# A nanobody against bacterial ribosomal protein bL21

The target is large ribosomal subunit protein bL21: MSYAIIETGGKQYRVEVGRFYDVELLEAEPDSKLTIDKVLFANLDGDISIGQPIVDNASVEVTVLRHLKAKKVIVYKMRPKKKTRRKNGHRQPLSRIMVEAINLSGKAA

The starting nanobody, numbered sequentially along the chain: QVQLQESGGGLVQPGGSLRLSCAASGSISSIEGMGWYRQPPGKQREWVATILVSGTPLYADSVKGRFAISRDNAKNTVYLQMNDLKPEDTAVYYCNAESDDGDSWGQGTQVTVSS

Co-folded model of the target and the binder:
């Protein structure tokens, strides 16, 4: 199985070619292609590359589908009465991407 | 849930062509893309092609220029035209639909490329 661990927006994602993921908002237009260079780990059909901290000459090519907001989280009471009234509903802005390729120097998936 | 039905597999000589079909039914309104994966003998399943809801086709490098994916929206059916087939294209081909609720898979159709 081929996959990579990428970093974007301060978060890490395990991605496989052909799959869709919701990541932190990207600065790209819908239907555009983008290359993610921050690859922390790659496994190309058993050929493992481990970043120190980033795998050299690795990239992940994606197509940005659209931008959306994350599902609203219901906050269960733990001790909210000491907080101010500045509690608002929050939905993180996200980008939906489709992974087209995982590239290493001399190899691609 | 989305239900998928593949057809069109078979035995073909190298250099030949096949066309796979995948009809979708059920809860199809949330589909973001439909496409094909394949599982070669003794190997893990690998992505082949996807057509996005926008109509944009995407291909794995190994099939670019040889395979063409298309969709008939009226029939909710996706086609994979496979040309210039090679022995390494031998696999079980699975239709896949990706939606907000996760993904759905067909049962697979065998494609065998042998002289």

All structures and binding outcomes here are computed predictions, not experimental measurements.

## CDR1, CDR2 and the target's Phe20 face

Looking at E32G+G33Y, the predicted verdict is unfavorable. In the starting nanobody's CDR1, Glu32 forms salt bridges with the target's Arg66 and Arg96, while Gly33 grazes the target's Phe20. The variant removes the charge, adds a bulky ring next door and yields no reliable pose. Either mutation could be responsible.

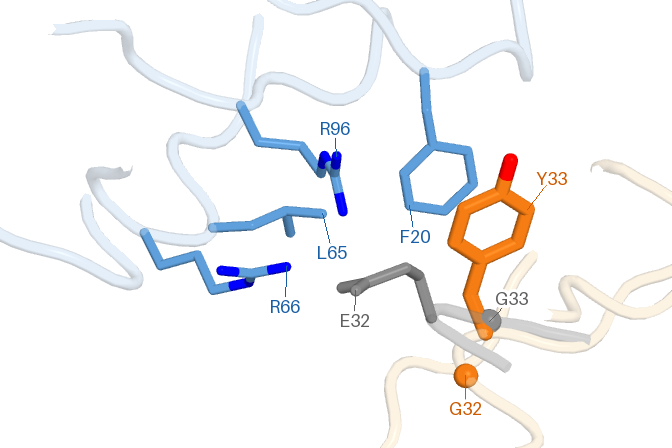
E32G+G33Y laid onto the parent's pose near target Phe20, Arg66 and Arg96, with old side chains gray, new ones orange and target residues blue. These views use one predicted model apiece and draw its polar contacts as dashes; the description keeps to bonds found in a majority of the models.

Scoring L52M suggests much poorer binding. Leu52 in CDR2 rests against the target's Phe20 and Leu65, and with methionine the model cannot place the nanobody confidently. Both side chains are hydrophobic, so leucine's compact, branched shape probably matters.

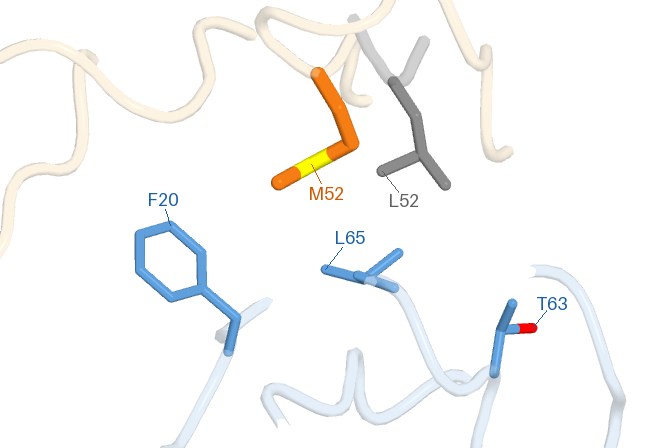
L52M beside target Phe20, Thr63 and Leu65.

Here's the takeaway for E32D: predicted binding improves. Aspartate keeps the salt bridges to the target's Arg66 and Arg96 and still touches its Phe20, but now packs against Leu65 instead of Arg96. The shorter acid may hold the same charge in place with less flexibility. This variant becomes the parent.

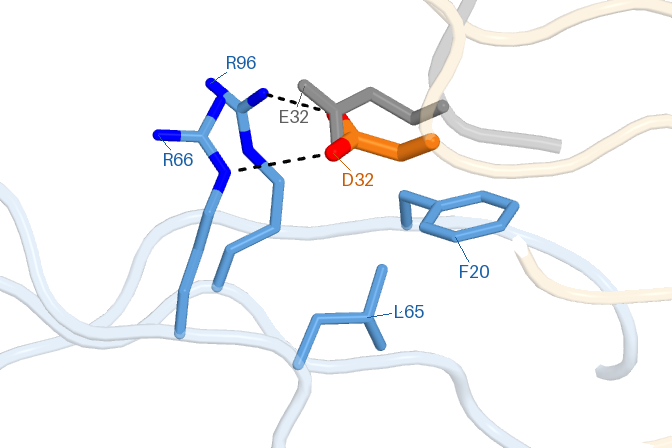
E32D among target Phe20, Leu65, Arg66 and Arg96.

T50P+L58Y appears strongly detrimental to predicted binding. In CDR2, Thr50 and Leu58 both lie against the target's Met98, with Leu58 also reaching its Glu100. No convincing complex emerges. Proline could distort the nanobody's strand, or tyrosine could crowd the contact.

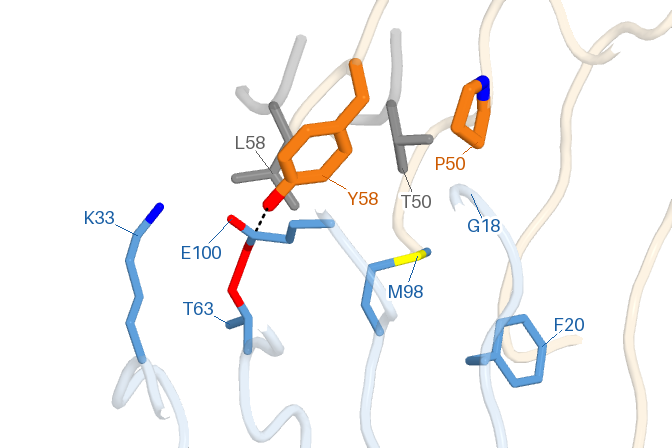
T50P+L58Y near target Thr63, Met98 and Glu100.

## CDR3 and its neighbors at the target's arginines

For D32I+D100N+D103Y, the computed verdict is unfavorable. The parent's Asp32 and CDR3 Asp100 pair with the target's Arg66 and Arg96, and its Asp103 pairs with target Arg19. Ile32 now packs against the target's Phe20 and Arg96, Tyr103 leans on Arg19, and Asn100 makes no stable contact. Packing seems a poor substitute for these salt bridges.

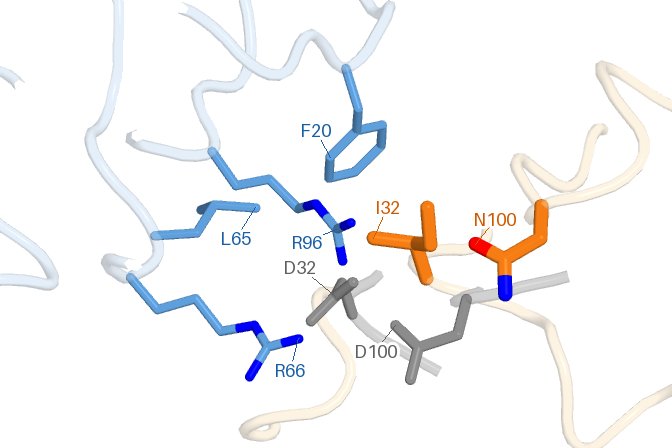
D32I and D100N near target Phe20, Arg66 and Arg96.

Scoring V53R+E98H points to better predicted binding. Position 53 in CDR2 has no lasting contact with either side chain, and His98 in CDR3 sits against the target's Phe20, as Glu98 did. The nanobody's Leu52 gains a contact with target Thr63. A histidine ring may suit an aromatic neighbor better than a carboxylate does, but neither mutation is tested alone. Both pass into the new parent.

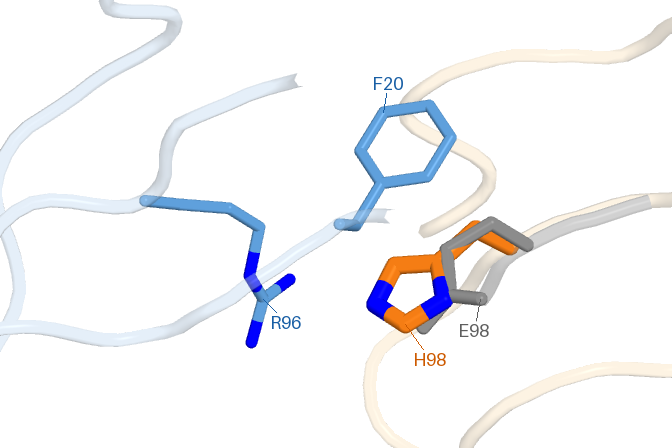
E98H beside target Phe20 and Arg96.

With L52Y+H98Q, the takeaway is that predicted binding deteriorates sharply. Tyr52 keeps leucine's contacts with the target's Thr63 and Leu65 but loses Phe20. Gln98 still packs against that phenylalanine and adds a hydrogen bond to its backbone, which does not rescue the variant. A poor fit at 52 would agree with L52M, though losing histidine may also count.

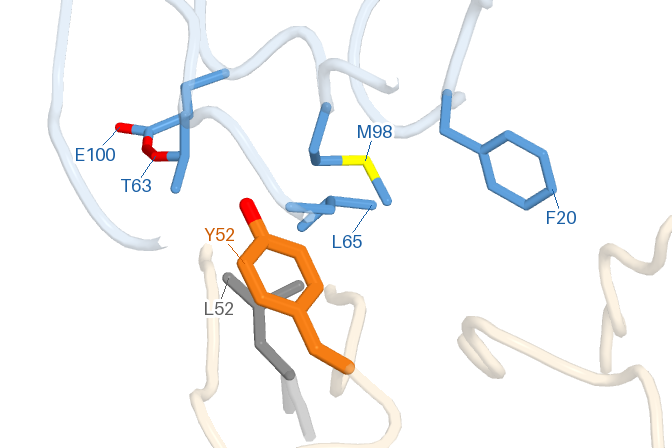
L52Y near target Phe20, Thr63 and Leu65.

G33L+S99K+D103V appears very harmful to modelled binding. In the parent, Gly33 brushes the target's Phe20, Ser99 brushes its Arg96, and Asp103 pairs with its Arg19. The variant has no trustworthy pose, so I can only suspect crowding at 33, repulsion from the lysine or the missing acid.

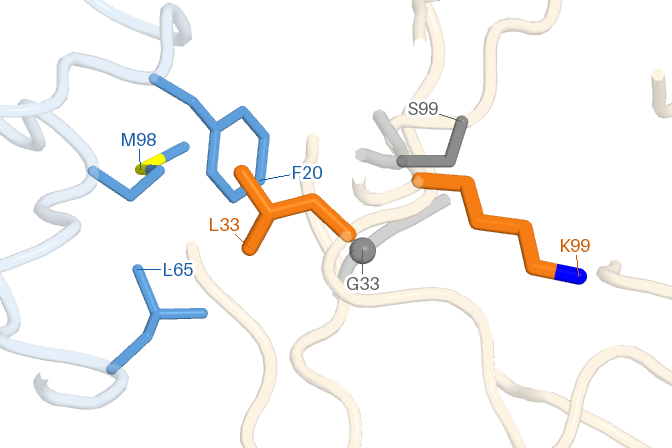
G33L and S99K laid onto the parent's pose near target Phe20, Leu65 and Met98.

Looking at D32E+T50M+H98L, the predicted verdict is strongly unfavorable. Glu32 keeps the arginine salt bridges, Met50 still meets the target's Met98, and Leu98 still meets its Phe20. Elsewhere, the nanobody's Ser54 gains a hydrogen bond to target Asp31, while its Leu52 leaves Phe20 and Thr63 and its Tyr37 leaves Arg19. Undoing E32D plausibly contributes, but need not explain the whole loss.

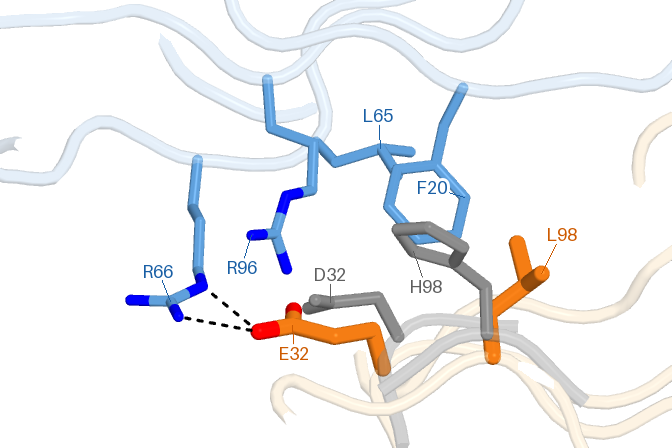
D32E and H98L near target Phe20, Arg66 and Arg96.

Scoring S30G+G33A+S99D suggests better binding. CDR1 position 30 still has no stable contact, Ala33 packs against the target's Phe20 where glycine only grazed it, and Asp99, like serine, just brushes target Arg96. The nanobody's Asp32, Tyr37 and Trp47 gain packing against the target's Arg66, Gly18 and Glu100, respectively. Meanwhile its Tyr37 leaves Arg19, Thr50 leaves Met98 and Leu52 leaves Phe20.

The methyl group may fill a small gap, and the acid may suit the basic surroundings, but their effects cannot be separated. All three mutations are carried forward.

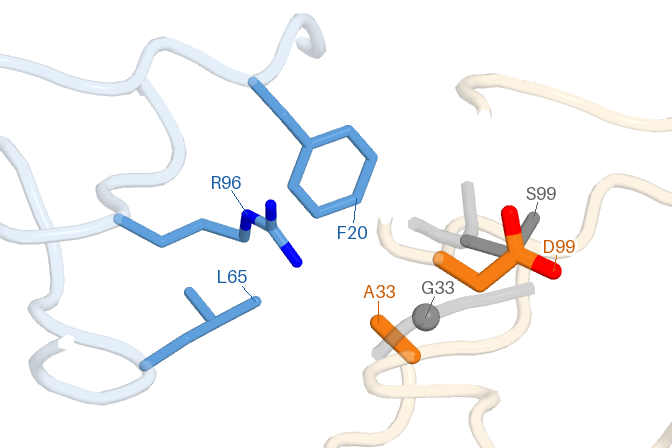
G33A and S99D near target Phe20, Leu65 and Arg96.

The takeaway for A33R+H98W is that predicted binding deteriorates badly. The parent's Ala33 and His98 both touch the target's Phe20, and enlarging them together leaves no dependable pose. Crowding is a reasonable guess, as is the added positive charge near the target's arginines.

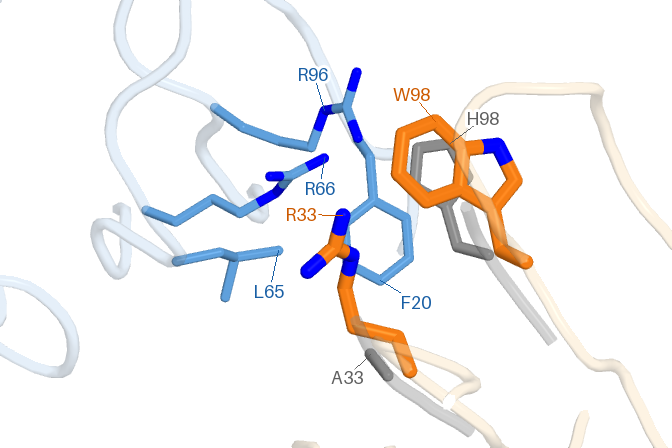
A33R+H98W around target Phe20, with Arg66 and Arg96.

## The CDR2 edge and the base of CDR3

L52I+L58F+D99K appears highly detrimental in the prediction. Ile52 keeps the contact with target Leu65, Phe58 adds target Met98 to the existing Thr63 and Glu100 contacts, and Lys99 only skims target Arg96. The nanobody's Tyr37 shifts its packing from target Gly18 to Arg19, and Thr56 loses a hydrogen bond to target Asp31. These modest changes do not clearly explain the drop, though the charge reversal could matter.

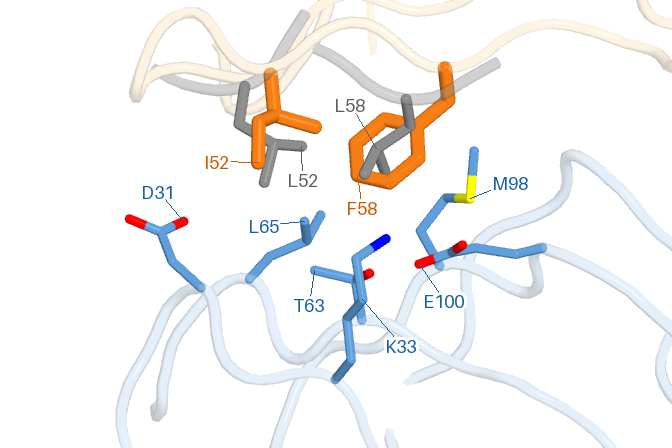
L52I and L58F near target Thr63, Leu65, Met98 and Glu100.

For N96V+D103S, the computed verdict is again strongly unfavorable. In this parent, CDR3 residues Asn96 and Asp103 only graze the target's Phe20, and neither replacement makes a lasting contact. The nanobody's Leu58 gains target Met98, while Thr56 loses its hydrogen bond to target Asp31. The contacts explain little; perhaps the original residues support the loop's shape.

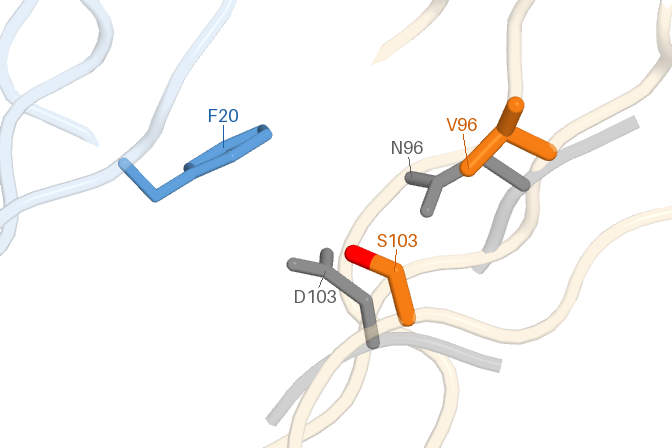
N96V+D103S near target Phe20.

Scoring T56I suggests essentially unchanged binding. In CDR2, isoleucine replaces threonine's hydrogen bond to target Asp31 with simple packing, and the nanobody's Leu58 loses target Thr63. That hydrogen bond therefore seems dispensable, and its loss is an unlikely explanation for the previous two results. The parent keeps Thr56.

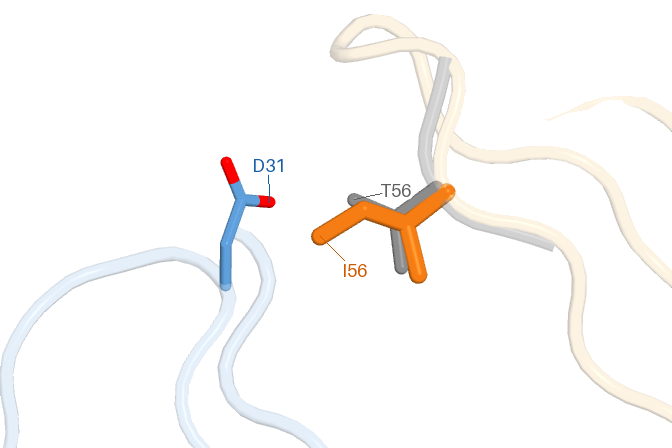
T56I beside target Asp31.

## Around the target's Arg66, Arg96 and Phe20

Here's the takeaway for D32S: predicted binding weakens. The nanobody's Asp32 is salt-bridged to the target's Arg66 and Arg96, whereas serine only skims Leu65 and Arg96. A new contact between its Leu58 and target Met98 does not compensate. This single mutation argues that position 32 needs charge, not just a short side chain.

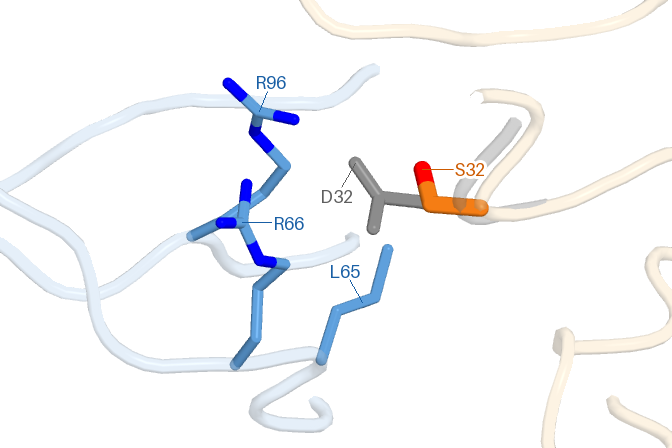
D32S near target Leu65, Arg66 and Arg96.

A33R+T56L appears severely detrimental to modelled binding. It replaces the nanobody's methyl group against target Phe20 and its hydrogen bond to target Asp31, and no confident complex results. Since position 56 tolerates isoleucine, Arg33 is the likelier cause, although leucine is not tested alone.

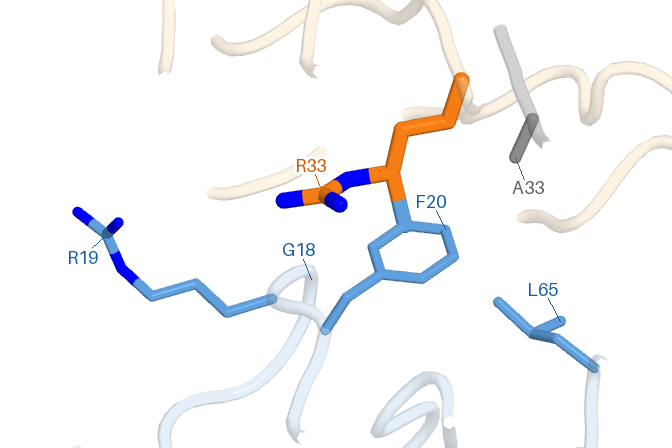
A33R near target Gly18, Arg19, Phe20 and Leu65.

Looking at A33W+D99Y+D103Q, the predicted verdict is very unfavorable. Trp33 reaches beyond the target's Phe20 to its Leu65 and Arg96, Tyr99 only brushes that arginine, and Gln103 loses a faint Phe20 contact. The nanobody's Asp32 loses its salt bridge to Arg96, Tyr37 stops packing against target Gly18, and Leu58 trades target Glu100 for Met98. The indole may be gaining contacts at its neighbors' expense.

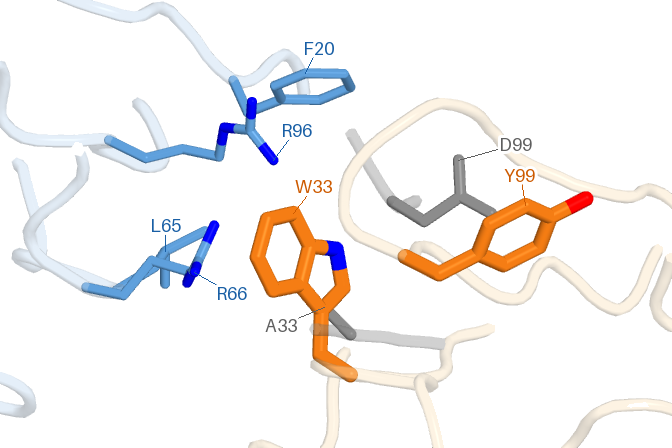
A33W and D99Y near target Phe20, Leu65, Arg66 and Arg96.

Scoring D100L suggests poorer binding. The nanobody's Asp100 pairs with the target's Arg66 and Arg96, while leucine makes only glancing contact with target Leu68 and Arg96. Asp32 in CDR1 also stops packing against Arg66. The basic patch seems to favor an acid from CDR3 as well.

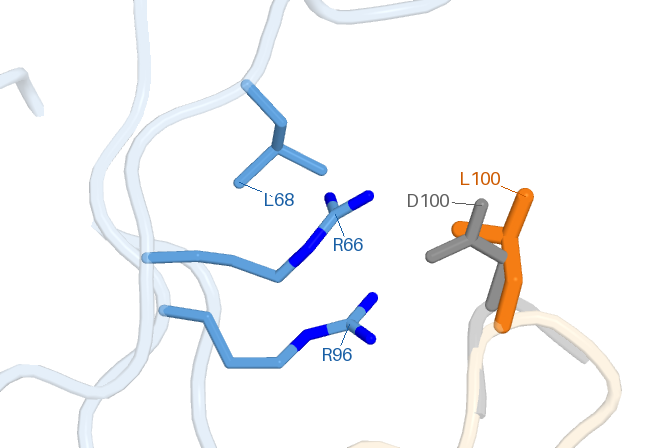
D100L near target Arg66, Leu68 and Arg96.

With D32E+L58D+D100N, the takeaway is that predicted binding deteriorates steeply. The mutations lengthen one partner of the target's Arg66 and Arg96, neutralize the other, and put an acid where Leu58 met the target's Thr63 and Glu100. No reliable pose remains. Lost charge pairing and repulsion from that glutamate are both plausible causes.

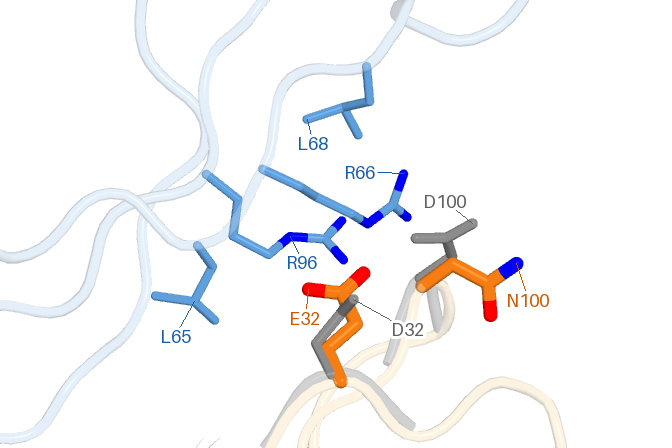
D32E and D100N laid onto the parent's pose near target Arg66, Leu68 and Arg96.

## What bL21 wants from a binder

The best design carries S30G+E32D+G33A+V53R+E98H+S99D. It has a confidently modelled interface and is predicted to bind far better than the starting nanobody.

Its sequence is: QVQLQESGGGLVQPGGSLRLSCAASGSISGIDAMGWYRQPPGKQREWVATILRSGTPLYADSVKGRFAISRDNAKNTVYLQMNDLKPEDTAVYYCNAHDDDGDSWGQGTQVTVSS

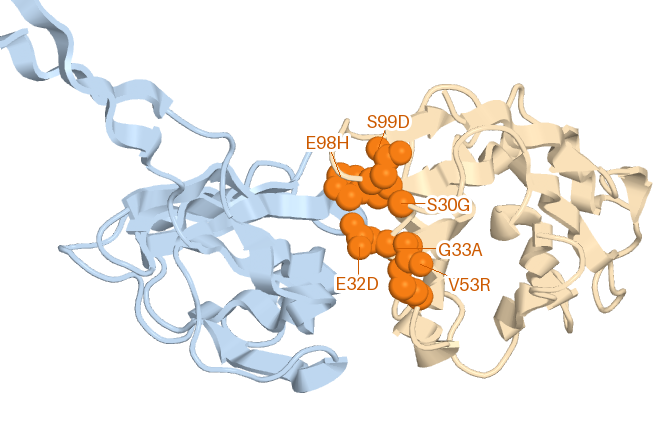
The final complex, with the target pale blue, the nanobody pale orange and side chains that differ from the start as orange spheres.

The predictions favor acids at nanobody positions 32 and 100, facing the target's Arg66 and Arg96. Removing either alone hurts, and at 32 aspartate does better than glutamate.

Against the target's Phe20, they favor a small residue at 33 and histidine at 98, though this evidence comes from combined mutations. Leucine is preferred at 52, against target Leu65, and at 58, against target Thr63 and Glu100, with only 52 tested alone.

Framework residues complete the interface: Tyr37 hydrogen-bonds to the backbone of target Gly18, and Trp47 covers target Val17, Gly18, Met98 and Glu100. Neither is varied. The nanobody's Ser54 and Thr56 hydrogen-bond to target Asp31, but 56 also accepts isoleucine.

The predictions argue against neutralizing the acids at 32 and 100 or replacing Leu52. More tentatively, they disfavor bulk at 33, lysine at 99 and changes to Asp103, all seen only in combinations. Extra contacts alone are a poor guide, since several variants gain them and are still predicted to bind worse.